Scientist: The target is an ArsR family transcriptional regulator from Pseudomonadota, with this sequence: MAIPLPAEGQPAVIKTDETFESAAELFRVMSAPMRLKIINCLCDGEKNVSYLLTRVHTTQPNMSQHLNTLYQAGLVAKRREGVQIFYRIADQRIVAICEAVCHDIAAKAAS

The binder is a nanobody, and its starting sequence is: QVQLQESGGGLVQPGGSLRLSCAASGFTFSNYSMFWVRQAPEKGLEWVSTILIITGSTYYKDSVKGRFTVSRDNAKNTLYLQMNSLKPEDAAQYYCARLRLYAPPPEIWGYRGQGTQVTVSS

Structure prediction before any mutation:
């Protein structure tokens, strides 16, 4: 007896090398503690660089480099408002992945 | 601003059932995993159930597995907890929660409402 899987995205089938390369790039971009801290700050809505610097202890050039890395990977988006640049989560998969990681930690610690 | 409002609690006899609801607003509900936690008198917050967005999977604390069912209706921005076969040990204030990522407990449950009381009389 087997439970039917959704028709698309069959879990046992490896699609292409390009699919693996795309996934690997996502994980590579997410694998920096500084970028995870930035993502965490953005989960509550968009933030400008000044706000991020008050929450994530680093220099402005280093923050800008990390934000650019996230932006070029399509994980965050930005908009300009006057002289300020605001960033927001653009790819909700990164939030969902972080939730799965934190759920496991929280469930174990609470027990 | 994240707002969560729990309802549906009450007094029930052992073996009875309750259905809790959680109305969400101030964020895009369908984008976030949701959690049920509870607090008994003079105890800390205890994780009860999870519905993750990444997989759609549901998870339960061992002591409630098979008796409780978490579900959500994204069109109504509402999270549910169906509680069957209630026991005195299930008596608690129940909260729905959205995680505050990477915070330790209890701060990880930082987005929660006022709660709804479940009382199970022996």
């Amino acid at each position: 007896m087997a439970i039917p899987l959704p028709a698309e995205g069959q879990p046992a089938v490896i699609k292409t090398d390009e699919t693996f390369e795309s996934a690997a790039e996502l994980f590579r971009v997410m694998s920096a503690p500084m970028r995870l801290k930035i993502i965490n700050c953005l989960c509550d809505g968009e933030k400008n660089v000044s706000y991020l610097l008050t929450r994530v202890h680093t220099t402005q050039p280093n923050m800008s480099q990390h934000l650019n890395t996230l932006y070029q990977a399509g994980l965050v988006a930005k908009r300009r408002e006057g002289v300020q640049i605001f960033y927001r989560i653009a790819d909700q998969r990164i939030v969902a992945i972080c939730e799965a990681v934190c759920h496991d930690i929280a469930a174990k610690a609470a027990s | 601003q994240v707002q969560l409002q729990e309802s549906g609690g009450g007094l029930v006899q052992p073996g009875g059932s309750l259905r809790l609801s959680c109305a969400a607003s101030g964020f895009t509900f369908s984008n976030y995993s949701m959690f049920w936690v509870r607090q008994a008198p003079e105890k800390g917050l205890e994780w009860v159930s999870t519905i993750l967005i990444i997989t759609g999977s549901t998870y339960y604390k061992d002591s409630v597995k098979g008796r409780f069912t978490v579900s959500r209706d994204n069109a109504k921005n509402t999270l549910y907890l169906q509680m069957n076969s209630l026991k005195p040990e299930d008596a608690a204030q129940y909260y729905c929660a959205r995680l505050r990522l990477y915070a330790p407990p209890p701060e990880i449950w930082g987005y929660r409402g006022q709660g709804t009381q479940v009382t199970v009389s022996s």

Where on the target is the site?

Colleague: It is mostly helical, comprising target Leu36, Asn40, Cys43 and Asp44 and much of the stretch from Gln92 to Ala110. Numbering runs sequentially along each chain and follows no antibody scheme. All the structures and outcomes here come from a structure prediction model, so real binding may differ.

Scientist: The first round takes binder Phe35 to Tyr, in CDR1. What happens?

Colleague: Predicted binding is reduced. The replacement adds a hydroxyl to the ring, but neither the starting nanobody nor this variant is placed reliably on the target, so contacts cannot explain the difference. The start remains our working design, the one each replacement is made on and compared with.

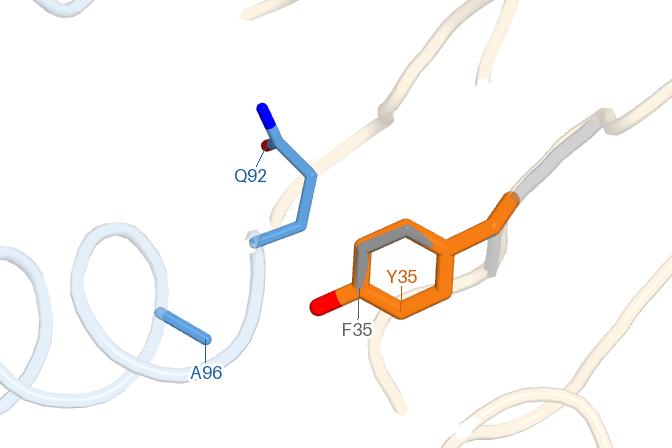
Binder Phe35 to Tyr, with the old binder laid onto the new pose, showing the old side chain in gray, the new one in orange and target Gln92 and Ala96 in blue. In every panel, a dashed line is a polar contact in that particular model; the text goes by what most predictions agree on, which may be fewer bonds.

Scientist: And Phe35 to Leu, at the same position?

Colleague: That also reduces predicted binding. Leucine stays hydrophobic but gives up the ring, and the pose is still uncertain. Phenylalanine is preferred to both alternatives, for no visible structural reason.

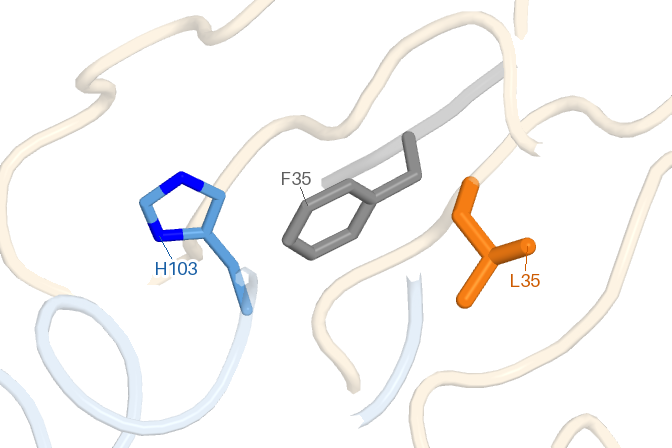
Binder Phe35 to Leu, shown with target His103.

Scientist: What about binder Ile108 to Met, in CDR3?

Colleague: Predicted binding is reduced here too. A branched side chain becomes a longer, more flexible one, but with no settled pose for either version, I cannot tie the loss to a contact.

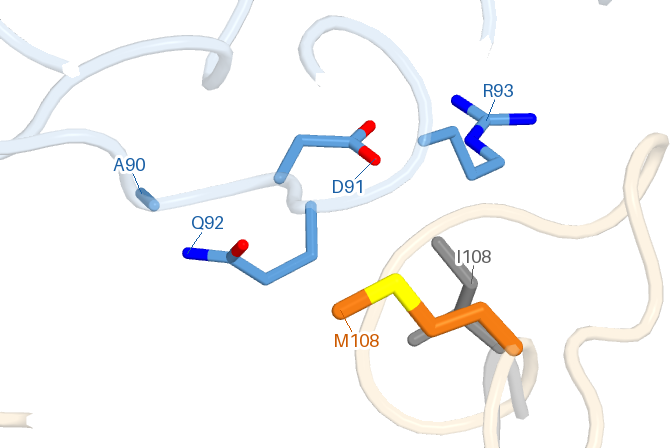
Binder Ile108 to Met, with the old binder laid onto the new pose beside target Ala90, Asp91, Gln92 and Arg93.

Scientist: Also in CDR3, how does Tyr102 to Arg fare?

Colleague: It reduces predicted binding. Exchanging the aromatic ring for a long, positively charged side chain leaves the nanobody without a dependable placement, so the cause stays open.

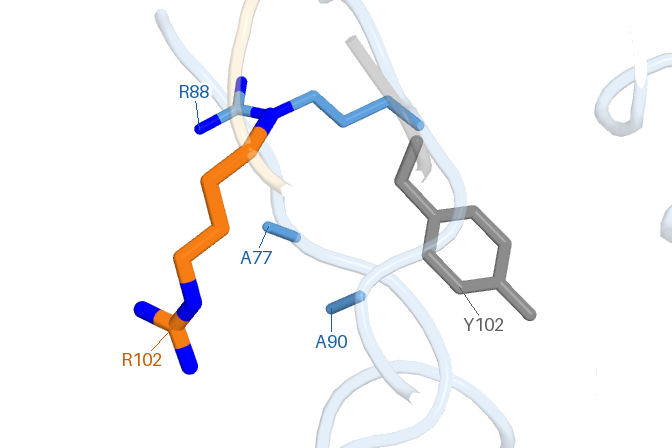
Binder Tyr102 to Arg, with the old binder laid onto the new pose beside target Ala77, Arg88 and Ala90.

Scientist: And binder Tyr111 to His, at the end of that loop?

Colleague: The result is reduced predicted binding. Histidine offers a smaller, more polar ring, but there is no trustworthy interface in which to judge it. The working design is still the starting sequence.

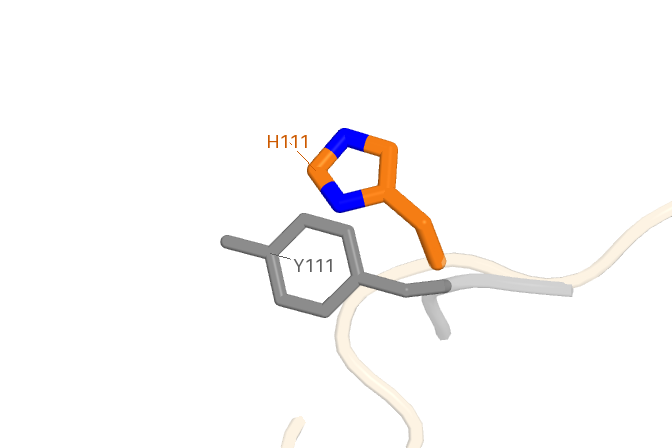
Binder Tyr111 to His, with the old binder laid onto the new pose and no target residue near enough to draw.

Scientist: What does Tyr102 to Phe do in CDR3?

Colleague: Predicted binding is greatly improved, and the nanobody now takes a defined position on the target. Binder Phe102 rests against target Leu36, Cys98 and Cys102, a largely nonpolar patch. Only the hydroxyl has been removed, which suggests that this patch accepts a ring but disfavors a buried polar group. That would fit the arginine result too. Phe102 is carried into the working design.

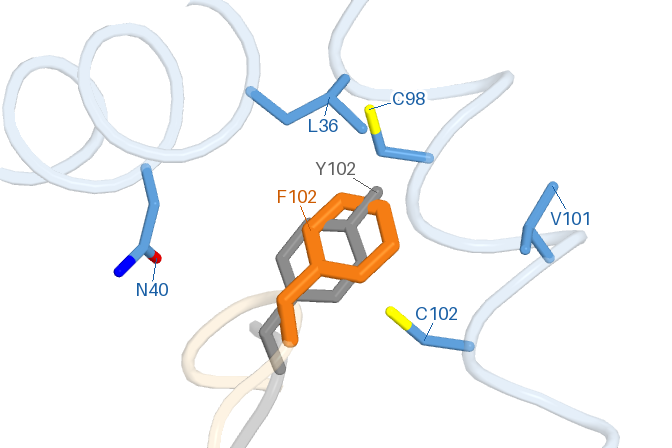
Binder Tyr102 to Phe, shown with target Leu36, Asn40, Cys98, Val101 and Cys102.

Scientist: On that background, what follows from binder Thr50 to Leu, in CDR2?

Colleague: A large reduction in predicted binding. Thr50 lies against target His103 and hydrogen-bonds to it, whereas the leucine variant has no reliable pose. Leucine is bigger and lacks the hydroxyl, and either feature could be responsible.

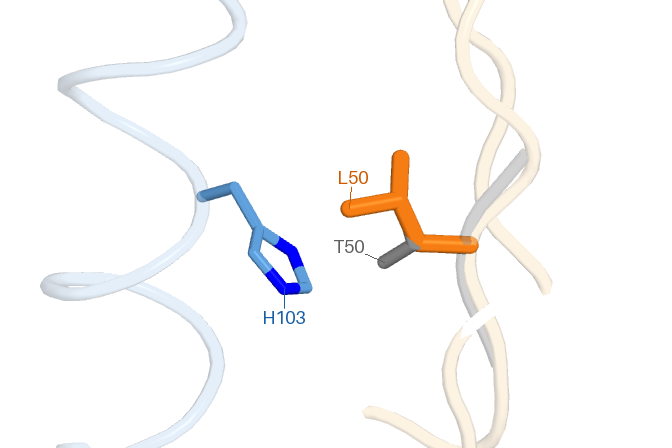
Binder Thr50 to Leu, with the variant laid onto the earlier design's pose beside target His103.

Scientist: How about binder Asn31 to Leu, in CDR1?

Colleague: Predicted binding is sharply reduced. Asn31 touches target Gln92, and with leucine the placement of the whole nanobody becomes uncertain. A polar amide may be a better neighbor for glutamine, although that contact alone hardly explains so large an effect.

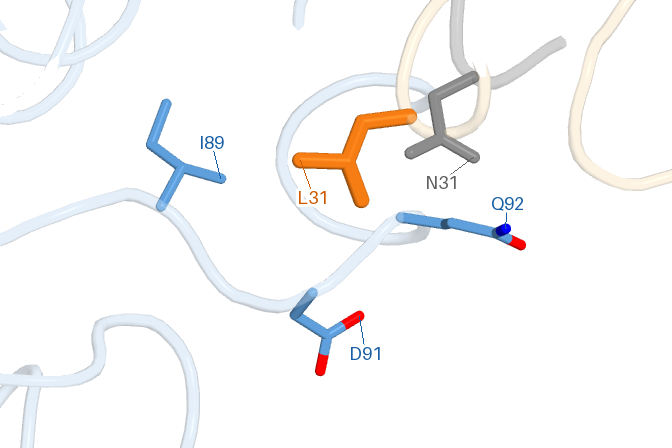
Binder Asn31 to Leu, shown with target Ile89, Asp91 and Gln92.

Scientist: Next door in CDR1, what does Tyr32 to His give?

Colleague: Predicted binding is essentially unchanged. Tyrosine sits against target Val95, while histidine instead forms a hydrogen bond to target Glu99. Elsewhere, binder Arg98 loses its hydrogen bond to the backbone of target Cys43. The gain and losses may roughly cancel, so a new hydrogen bond need not mean a better interface. The working design keeps Tyr32.

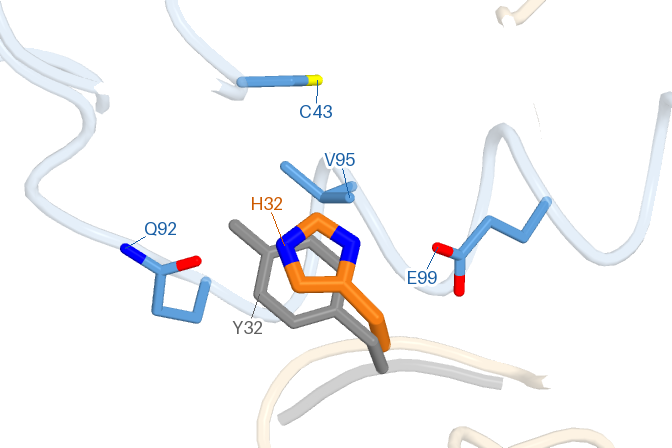
Binder Tyr32 to His, shown with target Cys43, Gln92, Val95 and Glu99.

Scientist: This round returns to CDR2 with Thr50 to Tyr. How does it compare?

Colleague: It reduces predicted binding. Like threonine, tyrosine touches target His103 and hydrogen-bonds to it, and binder Phe102 even gains contact with target Asn40. However, packing is lost between binder Ser33 and target Glu99, binder Tyr59 and target His103, and binder Leu99 and target Cys102. The large ring probably keeps its own interaction at the expense of the surrounding fit.

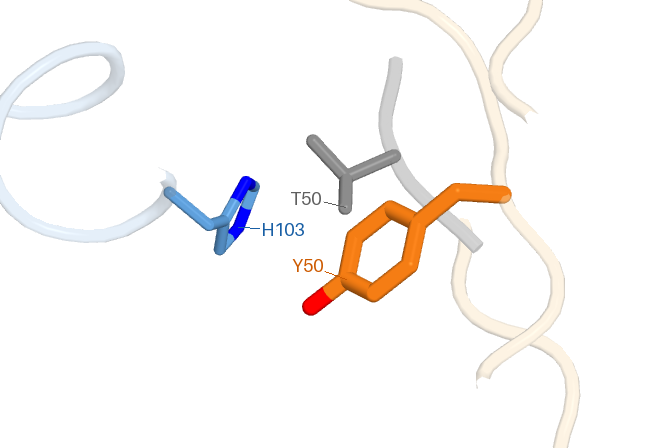
Binder Thr50 to Tyr, shown with target His103.

Scientist: What happens with binder Ser33 to Lys, in CDR1?

Colleague: Predicted binding is greatly reduced. Ser33 nestles against target Glu99, hydrogen-bonding to it through both backbone and side chain, and with lysine there is no longer a clear pose. A positive charge might seem a natural partner for glutamate, but the long side chain probably cannot fit where the backbone comes so close.

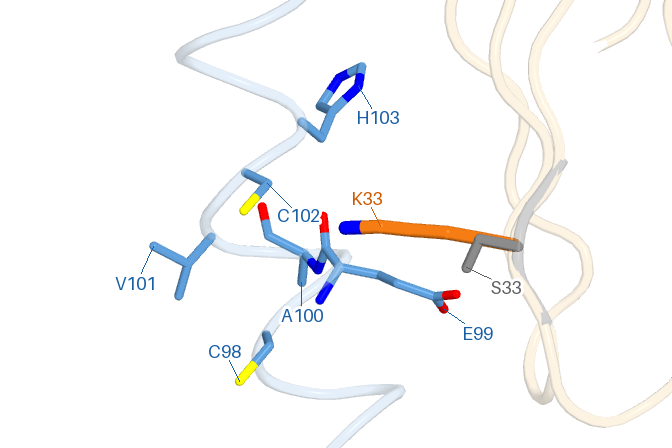
Binder Ser33 to Lys, with the variant laid onto the earlier design's pose beside target Cys98 through His103.

Scientist: And Ser33 to Asn?

Colleague: Again, predicted binding is much reduced, and the pose becomes unreliable. Asparagine is shorter than lysine and can form hydrogen bonds, so polarity alone seems insufficient. The arrangement with target Glu99 may depend on serine's size and the exact reach of its hydroxyl.

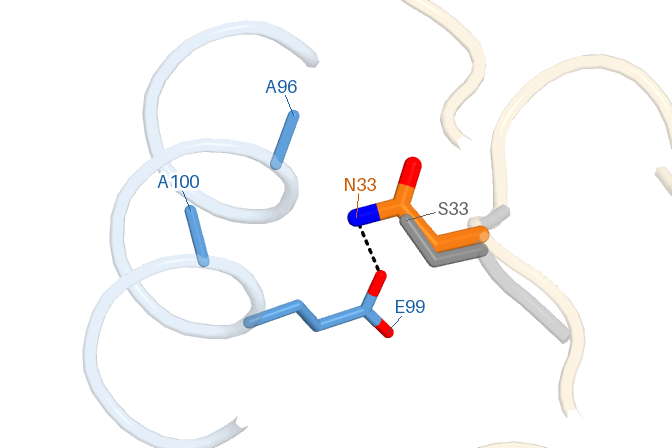
Binder Ser33 to Asn, shown with target Ala96, Glu99 and Ala100.

Scientist: In CDR3, what is the effect of Trp109 to Phe?

Colleague: Predicted binding is improved. Both rings lie against target Ala106, so the contacts do not really explain the gain. Possibly the smaller ring settles more easily on this alanine-rich end of the helix. Binder Phe109 joins Phe102 in the working design.

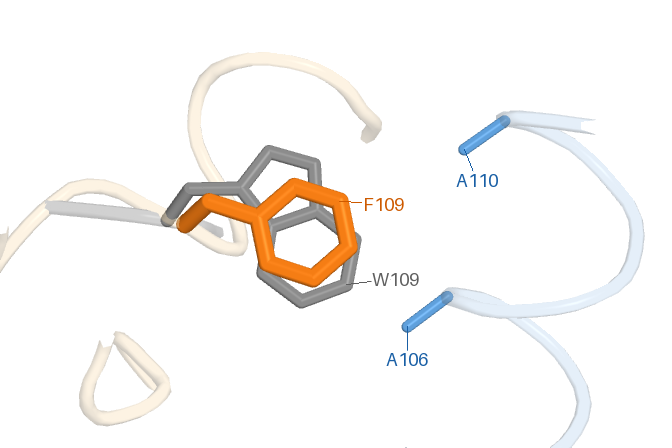
Binder Trp109 to Phe, shown with target Ala106 and Ala110.

Scientist: How does binder Ile54 to Tyr, in CDR2, turn out?

Colleague: It strongly reduces predicted binding. Isoleucine covers target Ala96 and Ile97, while tyrosine retains only Ala96. Packing also disappears between binder Ser33 and target Glu99, binder framework Trp47 and target His103, and binder Leu52 and target Ala100. Those losses run along the helix, suggesting that the longer ring disturbs how the nanobody sits on it.

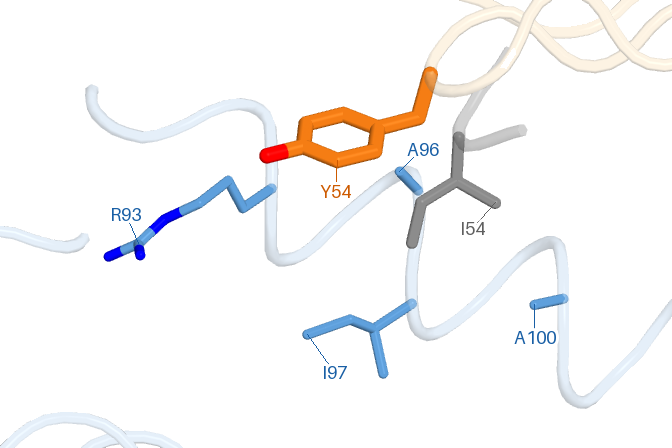
Binder Ile54 to Tyr, shown with target Arg93, Ala96, Ile97 and Ala100.

Scientist: What about Ile108 to Trp, in CDR3?

Colleague: Predicted binding is reduced by a wide margin. Binder Ile108 contacts target Ala106, and the tryptophan variant cannot be placed with confidence. Alanine's short side chain brings its partners close to the helix, which may leave too little room for an indole. Methionine also loses here, though on the starting design, so isoleucine's compact shape may matter.

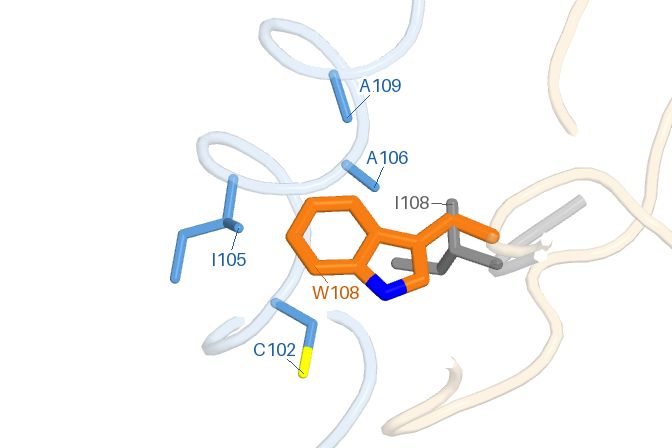
Binder Ile108 to Trp, shown with target Cys102, Ile105, Ala106 and Ala109.

Scientist: And binder Leu101 to Pro, in the same loop?

Colleague: That greatly reduces predicted binding. Leu101 hydrogen-bonds through its backbone to target Asn40 and presses against target Cys98, Glu99 and Cys102. Proline only grazes Asn40, Cys98 and Cys102. It has no backbone NH, restricts the loop's shape and reaches less far, so it plausibly harms both the bond and the packing.

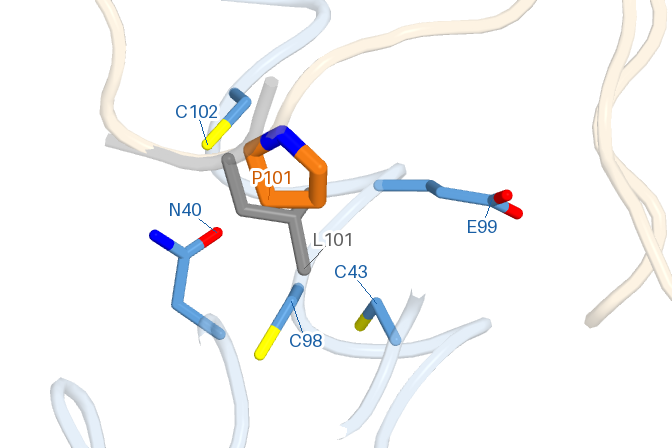
Binder Leu101 to Pro, shown with target Asn40, Cys43, Cys98, Glu99 and Cys102.

Scientist: Back in CDR1, what does Ser33 to His do?

Colleague: Predicted binding is severely reduced. Serine's close pairing with target Glu99 gives way to an uncertain pose. Lysine, asparagine and histidine differ in chemistry but are all larger than serine, making limited space the simplest shared explanation.

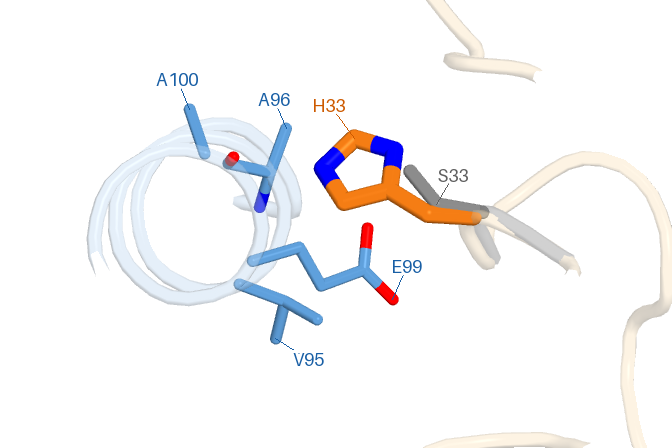
Binder Ser33 to His, with the variant laid onto the earlier design's pose beside target Val95, Ala96, Glu99 and Ala100.

Scientist: What comes of Thr50 to Ser, in CDR2?

Colleague: It improves predicted binding. Serine keeps the hydrogen bond to target His103 without packing against it. Binder Leu52 now meets His103, while binder Trp47 leaves it and binder Leu99 loses contact with target Cys102. Taken with leucine and tyrosine, this suggests the position favors a hydroxyl on as little bulk as possible. Ser50 enters the working design.

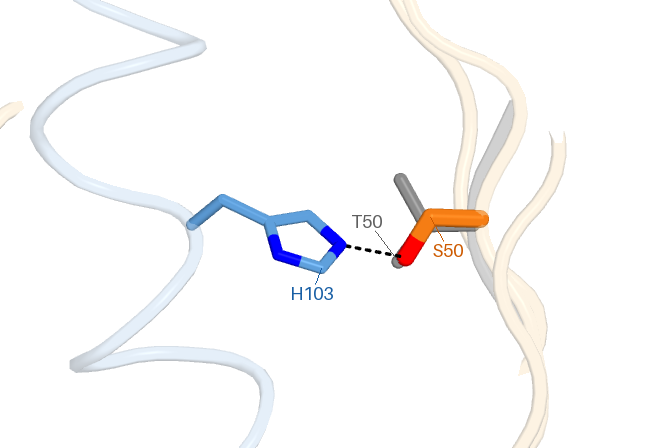
Binder Thr50 to Ser, shown with target His103.

Scientist: And binder Phe102 to Ile, in CDR3?

Colleague: Predicted binding is greatly reduced. Phenylalanine spans target Leu36, Cys98 and Cys102, but with isoleucine the nanobody has no dependable pose. Being hydrophobic is apparently insufficient, and the patch seems to need the reach and flat face of a ring. Phe102 stays.

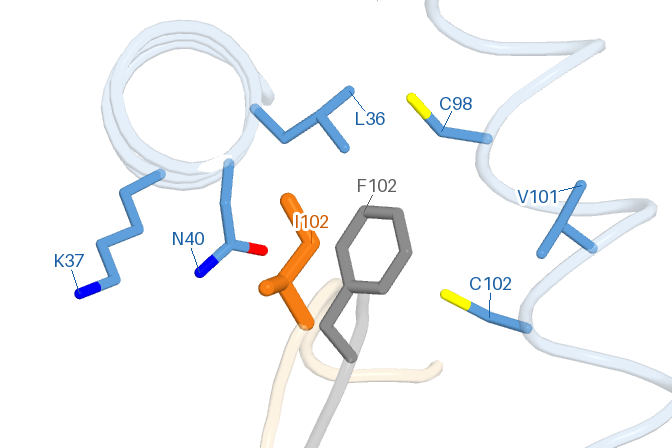
Binder Phe102 to Ile, shown with target Leu36, Lys37, Asn40, Cys98, Val101 and Cys102.

Scientist: Which variant ranks highest overall?

Colleague: The one combining Tyr102 to Phe, Trp109 to Phe and Thr50 to Ser. Its predicted binding is greatly improved over the start, although confidence in the modelled interface is only moderate. Its sequence is: QVQLQESGGGLVQPGGSLRLSCAASGFTFSNYSMFWVRQAPEKGLEWVSSILIITGSTYYKDSVKGRFTVSRDNAKNTLYLQMNSLKPEDAAQYYCARLRLFAPPPEIFGYRGQGTQVTVSS

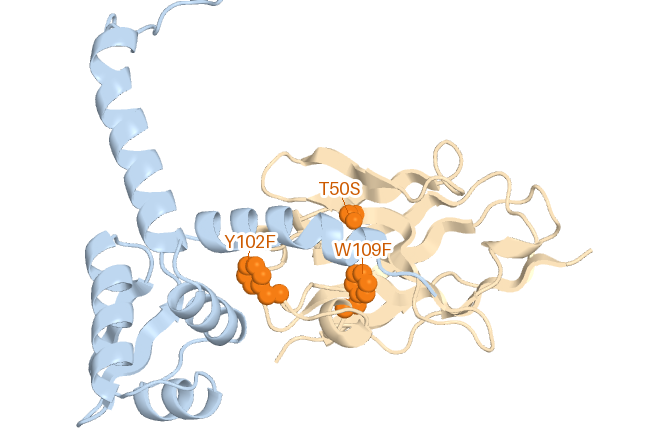
The whole final complex, with the target in pale blue, the binder in pale orange and the side chains that differ from the start as orange spheres.

Scientist: So what does this target want from a binder?

Colleague: The predictions favor nonpolar CDR3 side chains of particular shapes. Binder Phe102 supplies a plain aromatic ring for target Leu36, Cys98 and Cys102, while binder Leu101 adds packing and a backbone hydrogen bond to target Asn40. Around target Ala106, the preferred binder residues are Ile108 and Phe109, each doing better than tryptophan. Binder Phe35 lies against target His103 and Ala106, and the compact binder Ile54 suits target Ala96, Ile97 and Ala100.

For the polar residues on that helix, they favor small hydroxyl side chains, with binder Ser33 facing target Glu99 and binder Ser50 facing target His103. Binder Asn31 is preferred to leucine beside target Gln92. In the final model, target Asp44 also forms a salt bridge with binder Arg98 and a hydrogen bond with binder Tyr111, though no round establishes what those bonds contribute.

The predictions argue against enlarging binder positions 33 and 50, putting bulky rings at 54 or 108, placing proline at 101, and giving 102 a polar, charged or short branched side chain. Here they reward side chains that match their partners in size as well as chemistry.